A tryptophan, set in a loop beside a proline and near several tyrosines, was the most distinctive residue of the site that an antibody Fv faced on a cyclophilin-like domain-containing protein from Bacillota. All structures and binding effects described here were inferred by computation, and none was observed. Residues are numbered sequentially along each chain.

Target: MAYQGWTEPIEQVGATDESKNENSHAVDGRIKLTFNNEEVIVKMDDNPTSRDFIRLLPLTLTLEDYAGTEKINYLEKRLSTVDAPSGIDPSVEDFTYYSPWGNMAIFYKDFHYSNGLIKLGKIESGIEKLANMTGIFTVKIEKMD

Starting Fv: VH: QVQLVQSGAEVKKPGASVKVSCKASGYPADNYRIHWVRQAPGQGLEYMGWINRDNGKTNYAQKFQGRVTMTRDTSISTVYMEVRRLRSDDTAVYYCATVHYDRDVWGQGTLVTVSS VL: DIVMTQSPSSLSASVGDRVTITCRASQNIRYPLHWYQHEPGKAPKLLIYAADYLAGGVTSRFSGSGSGTDFTLTISTLQPEDFATYYCLQQRSYPRTFGGGTKVDIK

In silico complex, binder last:
Amino acid sequence: MAYQGWTEPIEQVGATDESKNENSHAVDGRIKLTFNNEEVIVKMDDNPTSRDFIRLLPLTLTLEDYAGTEKINYLEKRLSTVDAPSGIDPSVEDFTYYSPWGNMAIFYKDFHYSNGLIKLGKIESGIEKLANMTGIFTVKIEKMD
Amino acid sequence: QVQLVQSGAEVKKPGASVKVSCKASGYPADNYRIHWVRQAPGQGLEYMGWINRDNGKTNYAQKFQGRVTMTRDTSISTVYMEVRRLRSDDTAVYYCATVHYDRDVWGQGTLVTVSS
Amino acid sequence: DIVMTQSPSSLSASVGDRVTITCRASQNIRYPLHWYQHEPGKAPKLLIYAADYLAGGVTSRFSGSGSGTDFTLTISTLQPEDFATYYCLQQRSYPRTFGGGTKVDIK
């Protein structure tokens, strides 16, 4: 399967055998979040950090609001920051990782540039379903079939 | 460049209430939580809670539930923190702050003196 | 609530000294441990975030280390402007909680 169905360059043949049943990739580049009888689909970027995240799936974890701008979870393991930019300016629907704290962050508001923030993907639709959740809630995250 | 400007010092008697304002400038939207922290003389910093400027929701540290009310007026980009039934041990400098990861902005502080 | 135990509560030091301040969390907070400098009459100033990241505009005399429950702030060469009170703050859980503070006084 080519990493570039969406974004990636073609690499030298035979450089890696990681593409066998590797957990670092999702079918069609998508993952699914399920919570409170709702479902949200994320289109994942293809970078070292997003591949590390996908390798952890499936996950059942909690999300909580941070700053009134995003839903977060402190991951058990830090993700790779290889080739990551120094930071990004997050937009609504960005699915991200904040490397200094080791948390995923899903933005439902725009915010200013943040050092250490790495984009992993973007929610295709339904961000309001996440934004409207209150308190701490459980989410199941899994690769799309 | 975000700034938080707080209202001036207050002198109050025990049993009264005080309402401290915190006006934000330089932020384009009401999507930040404003946190409140105080420091009594000779004491450390003490976290009080937050208000969400976007939707008005609040979260209070246990010690302050029931005596503290935070409100907002989005038309003037201002939040308020009110302490009721003041006691002498409520004498403190009260700070508002915005906090997002490594980006902190603090108000200048408001001294509230409670004396009989 | 997560209790942050900071030590020492005060210390005396001379300009040029190396100063070390510790903070211990009552439970594993992983990385969201921040250090603040506070001078009377001023707002608290962020020095270190996420245990060991230097905040923008902060001199490299300040450094942080640790993760989990045990954290350290170090001032490598104390300067006159560093005589202040220092606080750790955990941002892992609400309510956020400060350590008790460490007052650094001139000897």

The tryptophan, target W101, lay against light Y31, P32, H34 and Q91, and against heavy Y101 of CDR-H3.

In round 1, heavy Y32H + Y101F and light R30E + Y31H were predicted to be severely damaging. Heavy Y101 had hydrogen-bonded to target E70 and N103, which phenylalanine cannot do through its side chain, and light Y31 had rested on target R78 and W101. The variant could not be placed reliably, and no single mutation could be blamed.

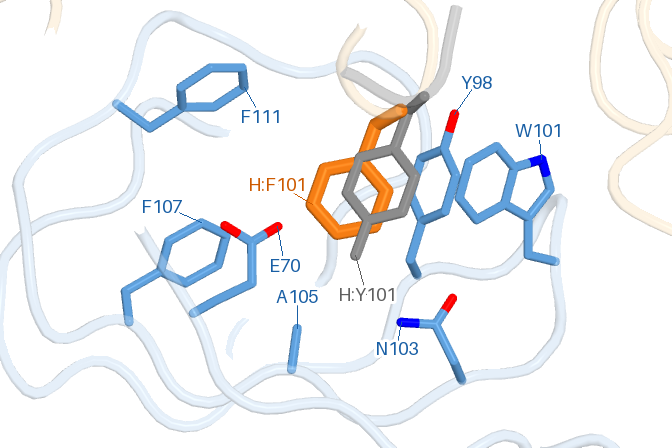
Heavy Y101F near target E70, W101 and N103, with the old side chain gray, the new one orange and target residues blue. Here and below, any dashes link polar atoms that lie close in one sampled model; the text counts only contacts that most of the models share.

Predicted affinity decreased sharply in round 2, with heavy Y27R + Y32L and light P32A + A50K. Light P32 had touched target Y74 and W101, while light A50 met target P100. Shrinking the proline or crowding that spot with lysine may have spoiled the fit, though no dependable model emerged.

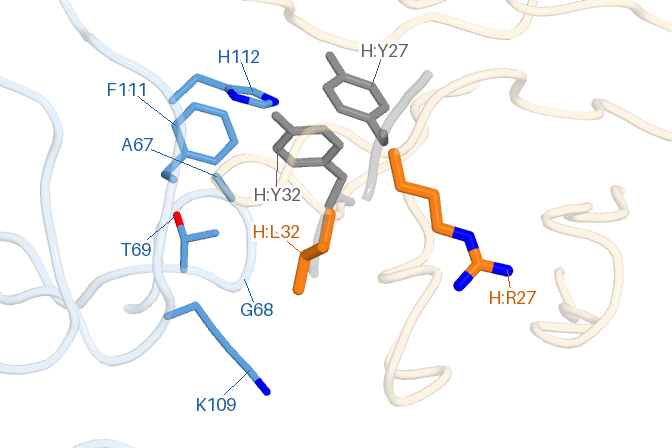
Heavy Y32L + Y27R, overlaid on the parent's pose near target A67, F111 and H112.

Round 3, heavy Y32I and light R30N + Y31E + A50T, was far inferior by the score. Heavy Y32 and light R30 had only grazed the target. Glutamate at light 31 removed a ring from target W101, a plausible cost, but the binding mode was left uncertain.

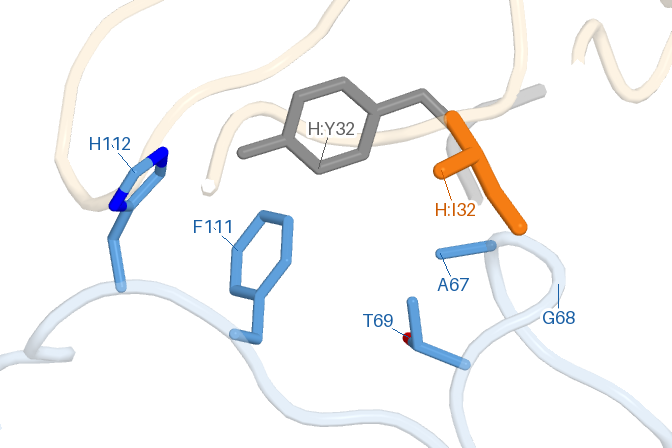
Heavy Y32I, overlaid on the parent's pose beside target A67, F111 and H112.

The round 4 variant, heavy P28H + Y32F + H100I and light H34V, was predicted to bind much more weakly. Heavy H100 had hydrogen-bonded to target E70, and light H34 to target W101. Aliphatic side chains can make neither bond, although without a credible complex this explanation remained tentative.

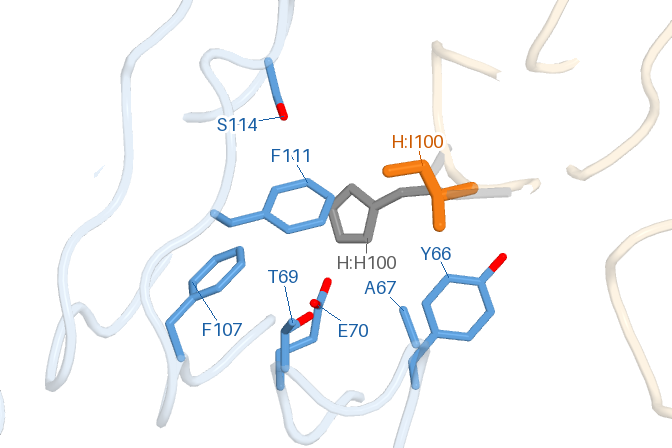
Heavy H100I among target Y66, A67, E70 and F111.

Heavy R103F, alone in round 5, was predicted to be advantageous and entered the parent sequence. The CDR-H3 arginine had hydrogen-bonded to the backbone of target Y113; phenylalanine instead lay against target F111 and H112, an aromatic patch that probably suited an uncharged partner. Heavy Y32 also engaged target H112, while light H34 lost its bond to target W101.

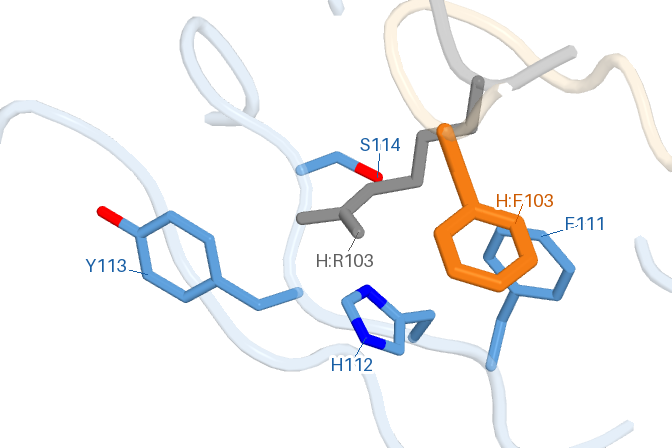
Heavy R103F beside target F111, H112 and Y113.

For heavy Y101F in round 6, the predicted effect was strongly negative, and the Fv had no convincing placement. Only a hydroxyl had been removed, which suggested that the tyrosine's bonds to target E70 and N103 helped to anchor CDR-H3.

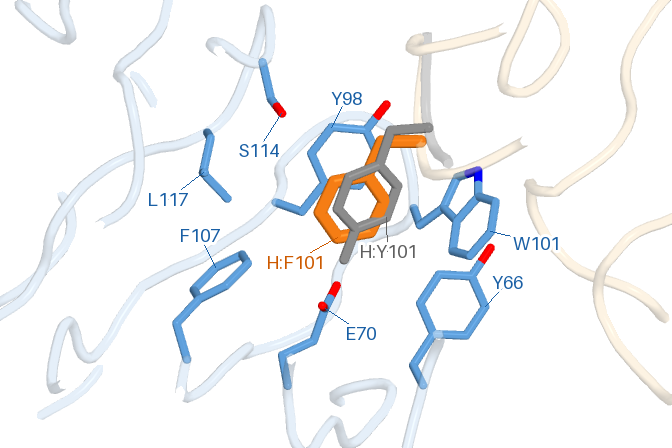
Heavy Y101F amid target Y66, E70, Y98 and W101.

Round 7 brought heavy R33Y + D54W, which were predicted to be tolerated but were not retained. Salt bridges from heavy R33 to target D65 and from heavy D54 to target K109 disappeared. The tyrosine hydrogen-bonded to target D65 and covered target A67 and G68, while the tryptophan leaned on the lysine, apparently an even exchange.

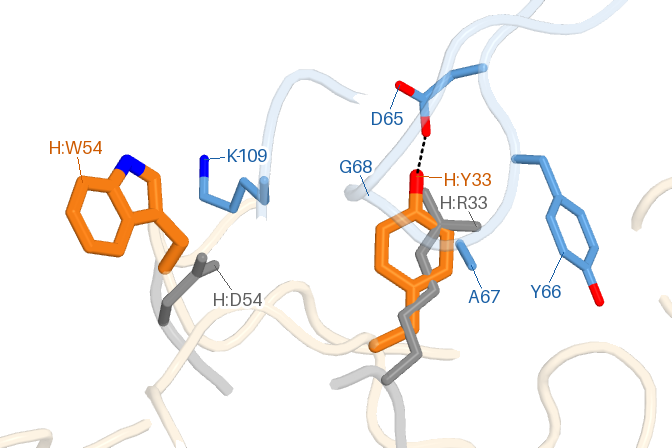
Heavy R33Y + D54W with target D65, A67, G68 and K109.

With heavy D30T + R33Y in round 8, predicted affinity increased, and both mutations joined the parent sequence. The tyrosine again bonded to target D65 and covered target A67 and G68. Threonine reached target F111, where aspartate had made no lasting contact, and removed a negative charge near target D110. Either CDR-H1 mutation could have contributed.

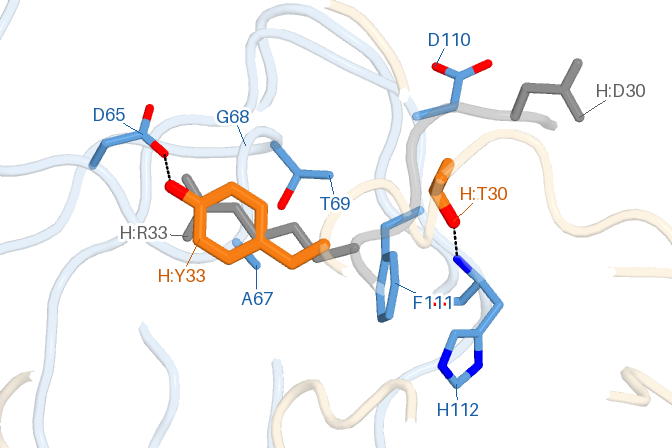
Heavy R33Y + D30T near target D65, A67, G68 and F111.

Heavy Y101N and light R30L, in round 9, were predicted to be highly damaging. Asparagine is polar but probably too short to replace a ring lodged among target Y66, Y98 and W101. Leucine also displaced an arginine that by then touched target Y74 and bonded to the backbone of target L75. No trustworthy structure was available to assess either loss.

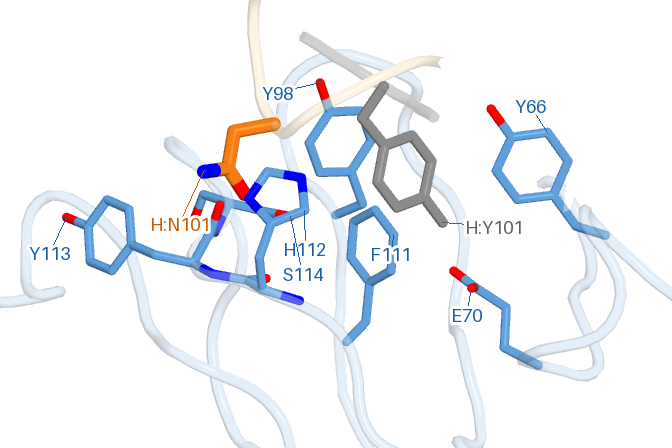
Heavy Y101N, overlaid on the parent's pose near target Y66, E70 and Y98.

Round 10, heavy F103N and light Q91L, left predicted affinity essentially unchanged, and the parent sequence stood. Asparagine only brushed target F111 and H112, while leucine met target W101 as glutamine had. Unless the leucine compensated, the benefit of heavy R103F may have owed as much to removing arginine as to adding a ring.

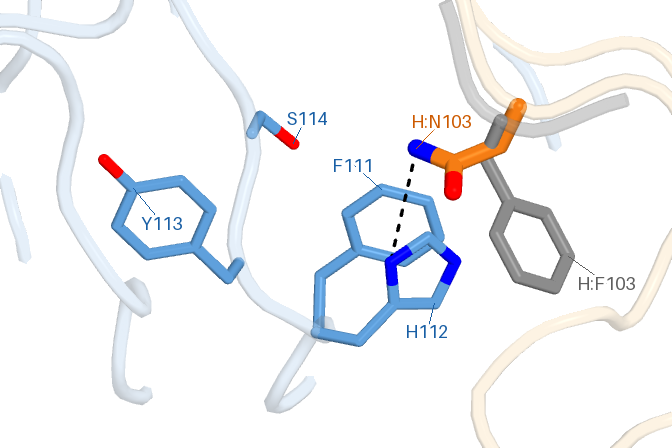
Heavy F103N next to target F111 and H112.

Heavy Y33L + N52D, in round 11, were level with the parent sequence by the score and were set aside. Leucine kept contact with target A67 but gave up target D65 and G68. In CDR-H2, aspartate formed a salt bridge with target K109 that asparagine could not, perhaps offsetting the loss.

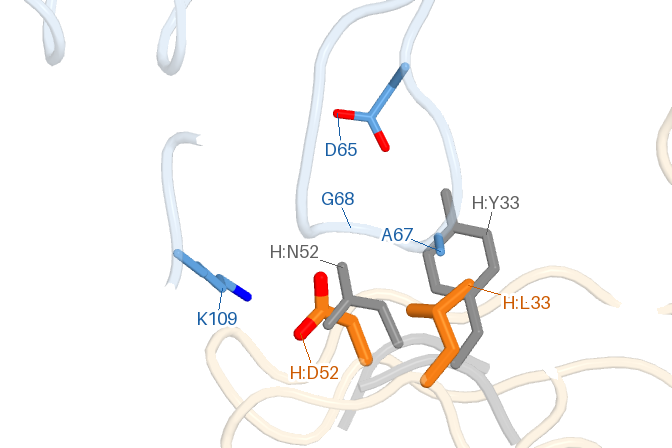
Heavy Y33L + N52D with target D65, A67, G68 and K109.

In round 12, heavy R53Y and light D52S + Q91L + Y94T gave a variant predicted to bind more tightly, and all four were carried forward. Light 91, in CDR-L3, traded contact with target W101 for a hydrogen bond from its own backbone to target Y66. The other three positions had no persistent contact before or after. Heavy N31 and Y33 gained bonds to the backbone of target D110 and G68, while heavy Y101 lost target Y66. The contacts did not reveal which mutation mattered.

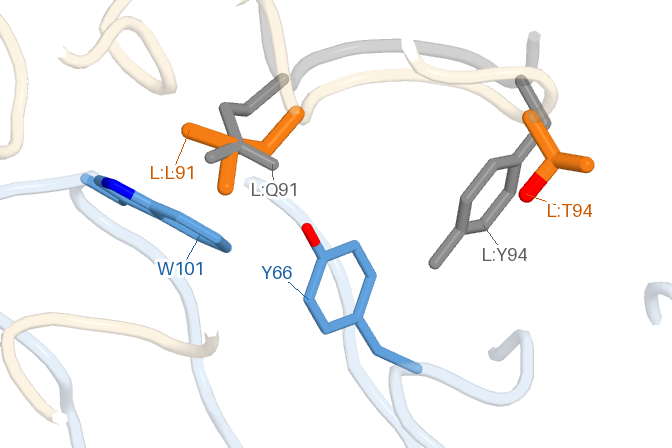
Light Q91L + Y94T near target Y66 and W101.

Round 13 applied heavy Y101F to this parent sequence, and the predicted effect was negative. The ring stayed against target Y98 and W101, but the hydrogen bonds to target E70 and N103 vanished, along with the packing on target E70. This pointed to a role for the hydroxyl beyond what the ring supplied.

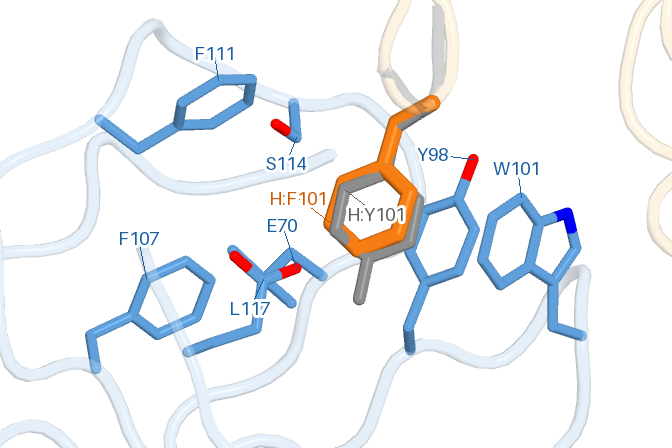
Heavy Y101F beside target E70, Y98 and W101.

Predicted affinity decreased steeply in round 14, with heavy T30I + Y101I and light Y49F + Y53F. Isoleucine at heavy 101 offered neither ring nor hydroxyl, the likeliest cause, although the complex could not be modelled reliably. Heavy T30 had bonded through its backbone to target K109, and the light tyrosines had lain by target P100.

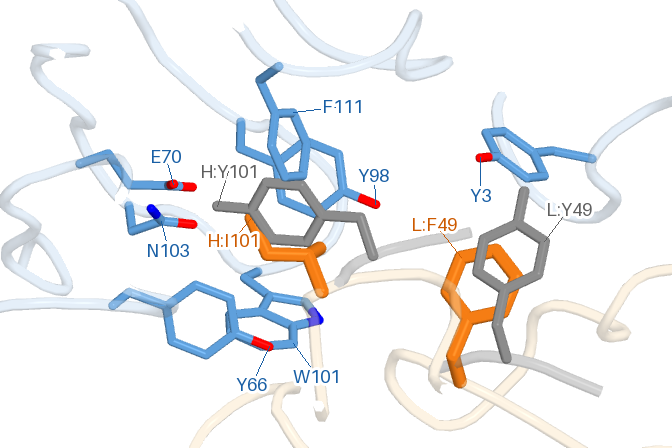
Heavy Y101I and light Y49F near target E70, Y98, W101 and N103.

The round 15 combination, heavy Y33N + N52R and light Y53F + L91V, was inferior by the score. Asparagine bonded to the backbone of target A67 but lost the tyrosine's cover of target A67 and G68. Arginine touched target G68 yet put a positive charge close to target K109, a probable repulsion. Light F53 kept its contact with target P100, and light V91 kept the backbone bond to target Y66 while also touching target W101.

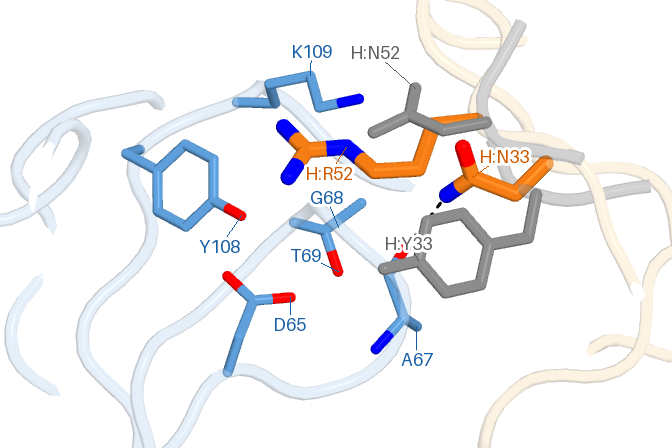
Heavy Y33N + N52R near target A67, G68 and K109.

The best design overall came from round 12, carrying heavy D30T + R33Y + R53Y + R103F and light D52S + Q91L + Y94T. It was predicted to bind far more tightly than the starting Fv, with a confidently modelled interface.

Final Fv: VH: QVQLVQSGAEVKKPGASVKVSCKASGYPATNYYIHWVRQAPGQGLEYMGWINYDNGKTNYAQKFQGRVTMTRDTSISTVYMEVRRLRSDDTAVYYCATVHYDFDVWGQGTLVTVSS VL: DIVMTQSPSSLSASVGDRVTITCRASQNIRYPLHWYQHEPGKAPKLLIYAASYLAGGVTSRFSGSGSGTDFTLTISTLQPEDFATYYCLQLRSTPRTFGGGTKVDIK

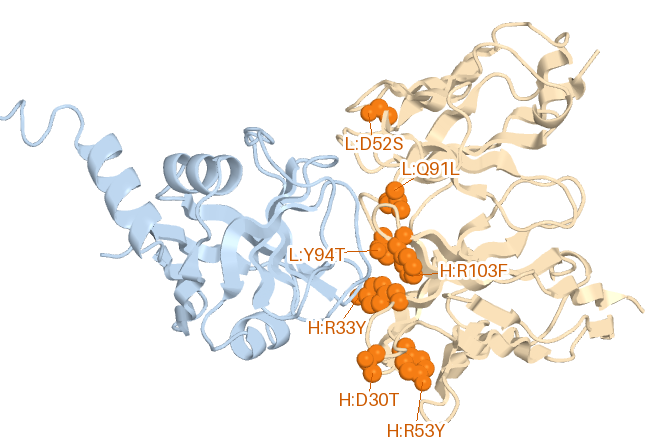
The whole final complex, with the target pale blue, the Fv pale orange and side chains that differ from the start as orange spheres.

Above all, the predictions favored tyrosine at heavy 101, with its ring against target Y98 and W101 and its hydroxyl available to target E70 and N103; even phenylalanine fell short. They also favored keeping histidine at heavy 100 by target E70, and light R30, Y31, P32 and A50 around target Y74, W101 and P100, although these were only ever changed alongside other residues.

Elsewhere, the models preferred an uncharged residue such as phenylalanine at heavy 103, facing target F111 and H112, and tyrosine at heavy 33 over target A67 and G68, paired with threonine at heavy 30. An acidic CDR-H2 residue suited target K109 but was replaceable. The predictions argued against positive charge beside that lysine, against stripping rings from around target W101, and most clearly against losing the hydroxyl of heavy Y101.